# Designing a minibinder for a 4-oxalocrotonate tautomerase-like protein

The target is a 4-oxalocrotonate tautomerase-like domain-containing protein from Hyphomicrobiales.

Target sequence: MPFVRITIVRETLADDPAAKKAAISSQVIAANAEATGLSEREISVVFDEVDARNWYVGRTDVGTLRSRSQKEST

Starting binder: DDDDNEPGGKVTETEIEIPDEGKPKIKATVESGKAVEVEFDPKKESIESVFRRVIRKVRKAGLGKRVLRLMLKLVALIFSLLN

Predicted structure:
Amino acid sequence: MPFVRITIVRETLADDPAAKKAAISSQVIAANAEATGLSEREISVVFDEVDARNWYVGRTDVGTLRSRSQKEST
Amino acid sequence: DDDDNEPGGKVTETEIEIPDEGKPKIKATVESGKAVEVEFDPKKESIESVFRRVIRKVRKAGLGKRVLRLMLKLVALIFSLLN
Repeated sequence: MPFVRITIVRETLADDPAAKKAAISSQVIAANAEATGLSEREISVVFDEVDARNWYVGRTDVGTLRSRSQKEST
Repeated sequence: DDDDNEPGGKVTETEIEIPDEGKPKIKATVESGKAVEVEFDPKKESIESVFRRVIRKVRKAGLGKRVLRLMLKLVALIFSLLN
């Protein structure tokens, strides 16, 4: 049975997390079913949401990187 | 006569990482335990560049058309989400 794990920075979902997760999972399920030939009911999708402060790129957390990116033009 | 009898078996696991800052990653694993993985930057690379790299990686791993199609569909999804 196909299993999909999606690890995503929580702040990426911020303006409507439920709707965004539903849309992402629907598209992932459709892609997997089309590729595997199994029914969508056989595909499990799990989200692992990670706070931006808990995800590091090198020595810098994504929360800090987001702040730099958003305020760089000010 | 069915060359779509997938080398390594059916896809059993897919891992997708969406880090917001950094590079998304997609990994697909098949029944045999073989896997293919791509990491890309949709802000800096064209979708065609990523597609060519996925094709090469799938071929190098000895994996079939179902794995390739899945990987390409997921790349397109991430480009749509982040662009």

All structures and binding outcomes here are computed predictions rather than measurements.

## Design 1

In the model, does E13R+D20L+R66Y+L81V tighten or loosen the complex? Neither; it is about the same, so the starting binder remains the incumbent, the best so far. Binder loop residue 20 loses its salt bridge to target R66 but adds contact with target T12. Binder R13 rests against target F3, yet sits near the like charge of target R5. Gains and losses may cancel.

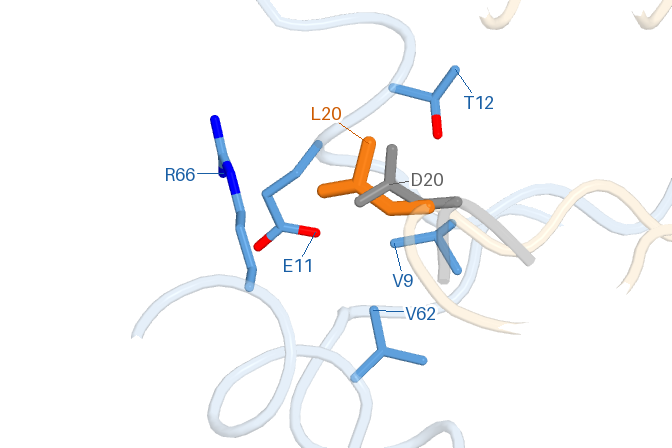
D20L near target V9, T12 and R66, with the old side chain gray, the new one orange and target residues blue. Only one of the repeated predictions is pictured each time, with dashes for its possible hydrogen bonds; the text goes by what most predictions agree on, which may be fewer bonds.

## Design 2

May I ask whether K10L+T12M+E13G+I16H reduces the binder's predicted hold? Yes, greatly, and no reliable pose emerges. In the incumbent, I16 on the first strand makes backbone hydrogen bonds to target R5 and T7 and lies against target I6 and V28. Polar histidine may suit that greasy patch poorly, and glycine may destabilize the strand.

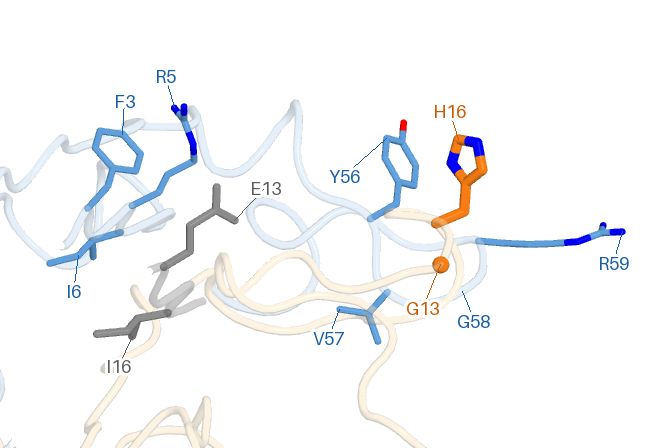
I16H and E13G laid onto the incumbent's pose, near target F3, R5 and I6.

## Design 3

Weaker or stronger in prediction: the binder with I16E+E17D+E21D+L77P? Far weaker, with no dependable placement. A charge replaces hydrophobic I16, and proline enters the second helix where binder L77 meets target Q27. Either could be disruptive, as could shortening binder E21, which reaches target V62, L65 and R66.

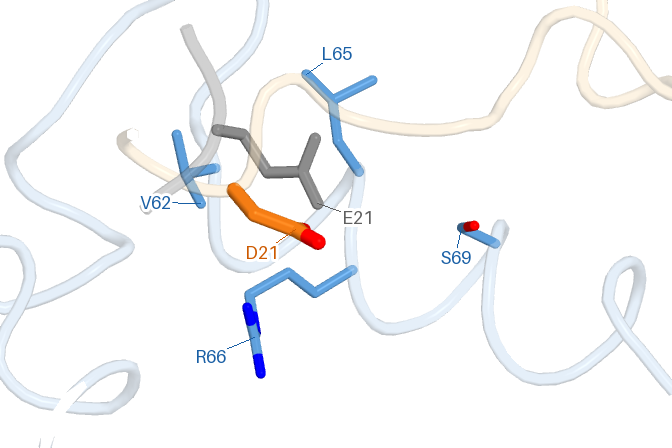
E21D near target V62, L65, R66 and S69.

## Design 4

Does E15I+I18H+D20N+L70I tighten or loosen the modelled complex? It loosens it greatly. Binder H18 keeps the backbone bonds to target T7 and V9 but sets a polar ring against target I8, a plausible cost. Binder N20 exchanges a salt bridge for hydrogen bonds, and binder position 70 loses target A31.

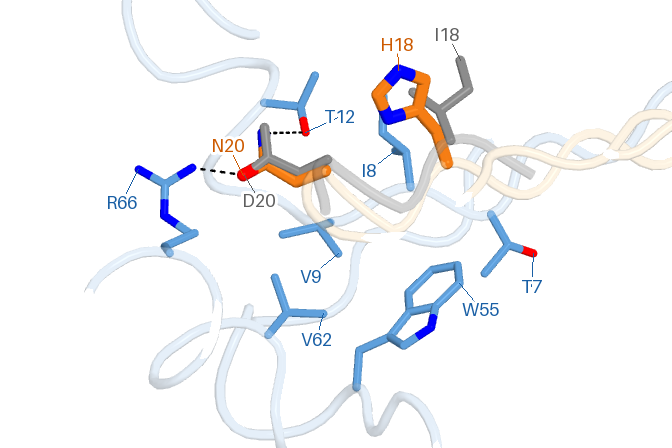
I18H and D20N near target I8, V9, T12 and R66.

## Design 5

Does V11M+T12Y+E21F+L74I reduce the predicted hold? No, it is essentially unaffected, and the incumbent stays. Binder F21 covers target V62, L65 and R66 as glutamate does, suggesting that reach matters more than charge there. Binder Y12 keeps its backbone bond to target F3, M11 gains target T36, and position 74 loses target V28.

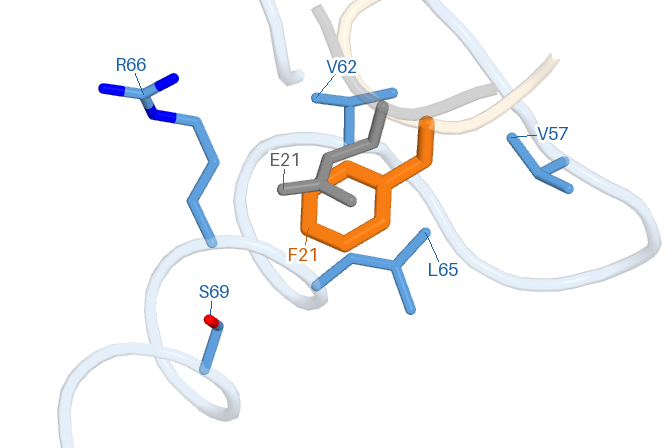
E21F near target V62, L65 and R66.

## Design 6

Is the binder with D20G+K65R predicted to be weaker or stronger? Stronger, and it becomes the incumbent. Glycine gives up the salt bridge to target R66 and only grazes the target, so that bridge appears dispensable. Binder R65 makes no lasting contact, though its neighbour, binder R66, now meets target T36. Glycine may ease the loop's turn, but neither replacement is tested alone.

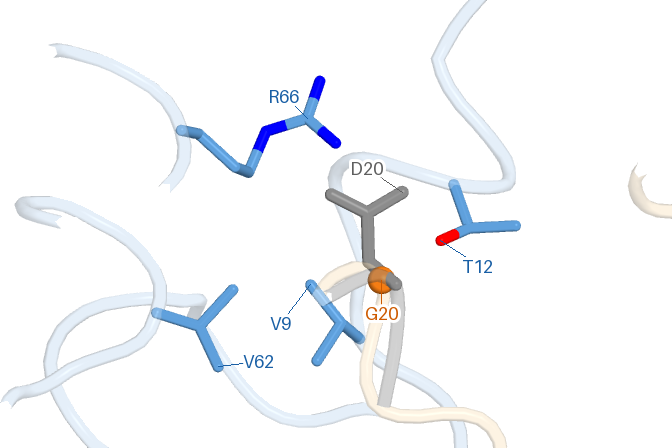
D20G near target V9, T12 and R66.

## Design 7

Does P24S+V38I+S49A+K60A tighten or loosen the computed complex? It tightens it, and all four replacements carry forward. None of these positions steadily touches the target before or after, so contacts do not explain the gain.

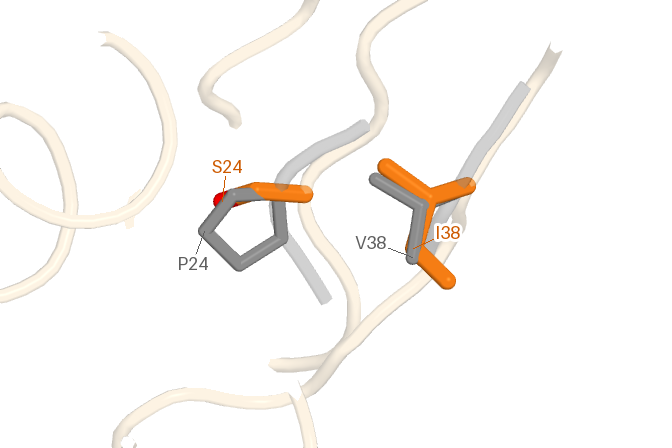
P24S and V38I, with no target residue close enough to draw.

## Design 8

If I may ask, does K10L+E17I+R66M+K73Y reduce the modelled hold? Yes, it does. On the binder's second helix, Y73 touches target Q27 and A31 but cannot form lysine's salt bridge with target E34. Binder L74 also loses target V28. Either loss could contribute, while binder I17 and M66 stay in contact.

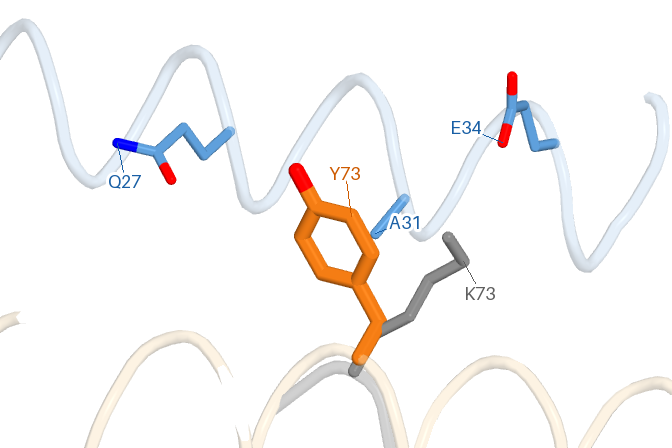
K73Y near target Q27, A31 and E34.

## Design 9

Weaker or stronger in the model: the binder with K10I+V30T+K57L+I78V? Stronger, making it the new incumbent. Where binder K10 only brushes target L38, isoleucine settles against target T36 and L38, as suits a nonpolar side chain. This may outweigh the fading contacts of binder L74 and L77. The other replacements lie off the interface but could help through the fold.

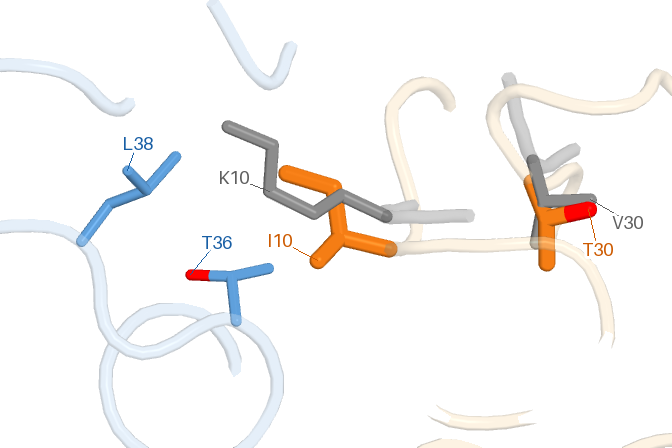
K10I and V30T, with target T36 and L38.

## Design 10

Does V11L+E21D+R66K+L74E tighten or loosen the predicted complex? It loosens it sharply. The shorter binder D21 keeps a hydrogen bond to target S69 but loses target V62 and L65. L74E introduces a charge where leucine skims the hydrophobic target V28, and binder I10 loses target T36. Each may weaken nonpolar packing.

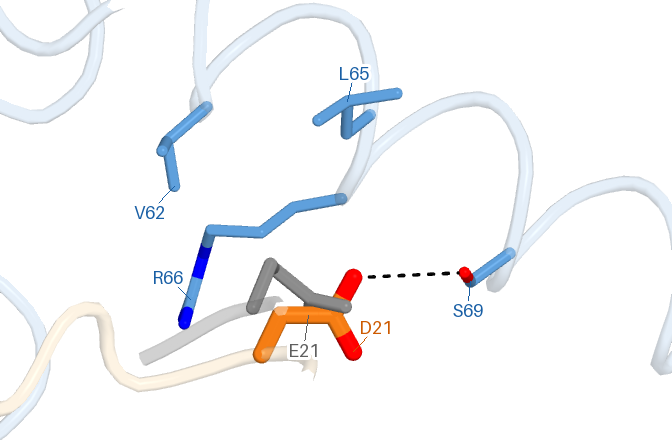
E21D beside target V62, L65, R66 and S69.

## Design 11

Does E17K+I18L+L81K+L82R reduce the expected hold? Yes, severely, leaving no trustworthy pose. In the incumbent, binder E17, I18 and L81 meet target W55, I8 and I24 respectively. Added positive charges near such nonpolar surfaces may be costly, as may the altered branching at position 18.

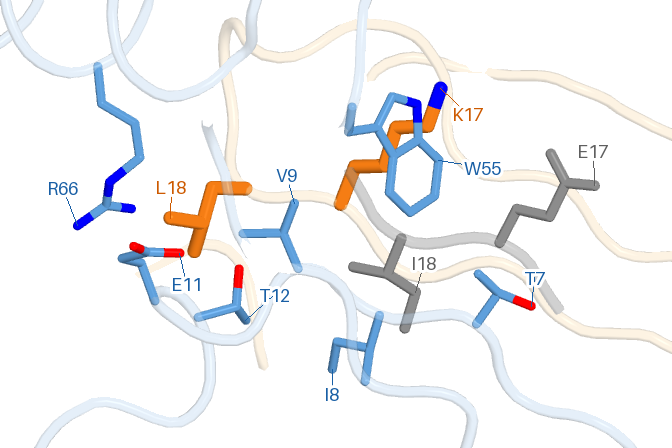
I18L and E17K laid onto the incumbent's pose, near target I8, V9 and W55.

## Design 12

Is predicted binding weaker or stronger with T14L+G20Q? Much weaker. Binder L14 keeps its backbone bonds and its contact with target V4, while Q20 adds a hydrogen bond to target R66. The contacts offer no clear cause, though crowding at 14 or lost loop flexibility is possible.

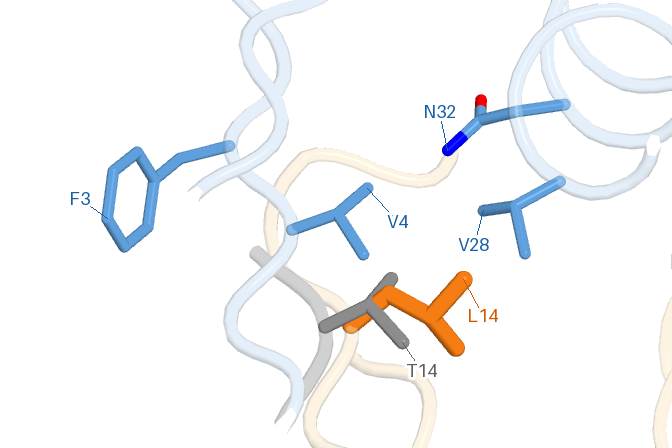
T14L near target F3, V4, V28 and N32.

## Design 13

In the model, does T14F+I18A+P19K+E21A tighten or loosen the complex? It loosens it greatly, although binder K19 gains target V9, V57 and V62. Binder A18 offers target I8 less hydrophobic surface, A21 loses target V62, and position 14 again grows bulkier. Any of these might outweigh the added contacts.

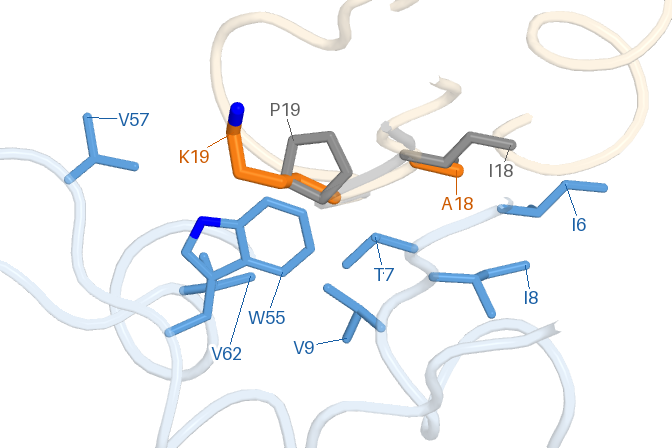
I18A and P19K near target I8, V9, W55, V57 and V62.

## Design 14

Might E17P+A28L+V54A+I55R reduce the predicted hold? Yes, by a large margin. The strand pairing slips: binder T12 now bonds to target R5, and binder T14 leaves target F3 for T7. Proline, lacking a backbone amide hydrogen, may distort the strand, while the other replacements may disturb the binder's fold.

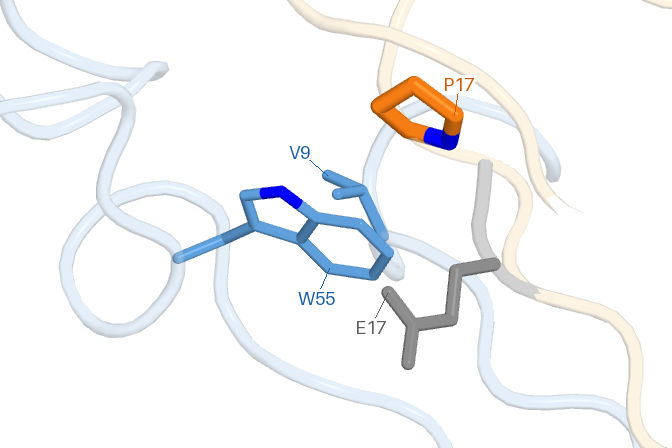
E17P near target V9 and W55, with the old binder laid onto the new pose.

## Design 15

Weaker or stronger, as computed: the binder with I18D+L70S+L81I+L82N? Weaker. Binder D18 retains its backbone bonds but loses target I8, consistent with a charge suiting that hydrophobic neighbour poorly. Binder S70 trades packing against target A31 for a hydrogen bond to its backbone, and I81 still meets target I24.

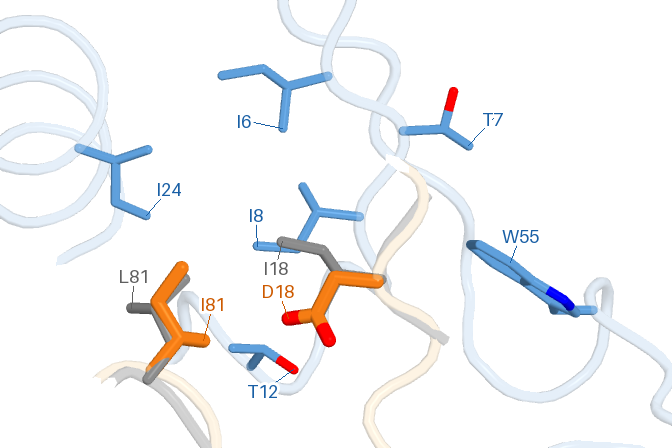
I18D and L81I, with target T7, I8 and I24.

## Design 16

Does E17D+E21D+I47E+L77F tighten or loosen the modelled complex? It loosens it greatly, even though binder F77 lies against target I24, Q27 and V28. Binder D21 again misses target V62, and I10 loses target T36. Away from the interface, I47E may unsettle the binder's first helix.

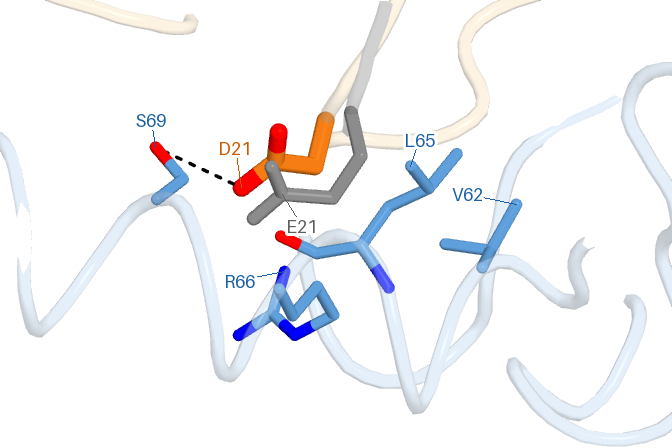
E21D with target V62, L65, R66 and S69.

## Design 17

Does G9E+I16V+I18G+I26L reduce the predicted hold? Yes, drastically, and the binder cannot be placed reliably. Binder positions 9 and 26 have no stable target contact in the incumbent, so trimming the isoleucines that face target I6 and I8 seems the likelier cause.

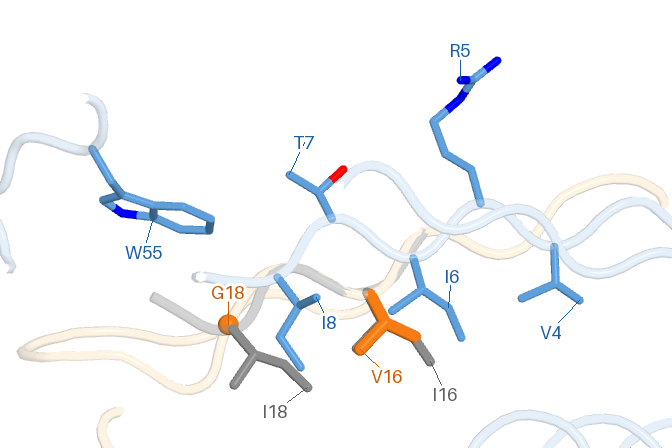
I16V and I18G near target I6, T7 and I8.

## What this target wants

The best overall is design 9, predicted to bind far better than the start. It carries K10I+D20G+P24S+V30T+V38I+S49A+K57L+K60A+K65R+I78V.

Final binder: DDDDNEPGGIVTETEIEIPGEGKSKIKATTESGKAVEIEFDPKKESIEAVFRRVIRLVRAAGLGRRVLRLMLKLVALVFSLLN

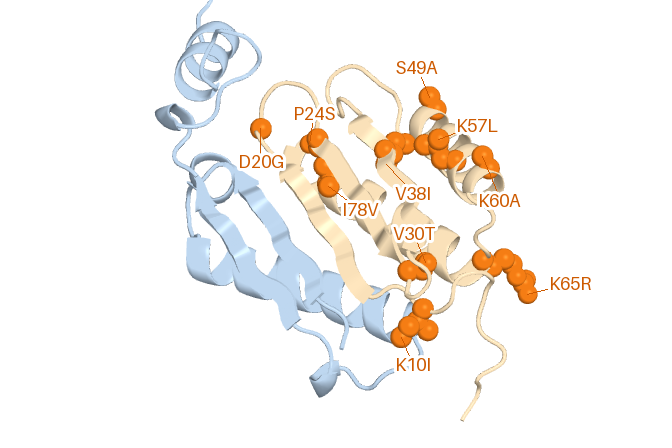
The final complex, with the target pale blue, the binder pale orange and side chains that differ from the start as orange spheres.

The predictions favor a binder strand whose T12, T14, I16 and I18 pair with the backbone of target F3, R5, T7 and V9. Because replacements always come in groups, side-chain preferences are inferences: a modest threonine at 14, and isoleucines at 16 and 18 against target I6 and I8. Binder E17 and P19 cover target W55.

In the binder's loops, the models favor isoleucine at 10, glycine at 20, and a residue at 21 long enough to reach target V62 and L65, such as glutamate or phenylalanine. On its second helix, they favor R66 and nonpolar L70 against target A35, positive K73 beside target E34, and an aliphatic residue at 81 against target I24.

They disfavor small or polar residues at binder positions 16 and 18, bulk at 14, short side chains at 21, and proline within the contacting strand or helix. Extra contacts alone do not ensure better predicted binding.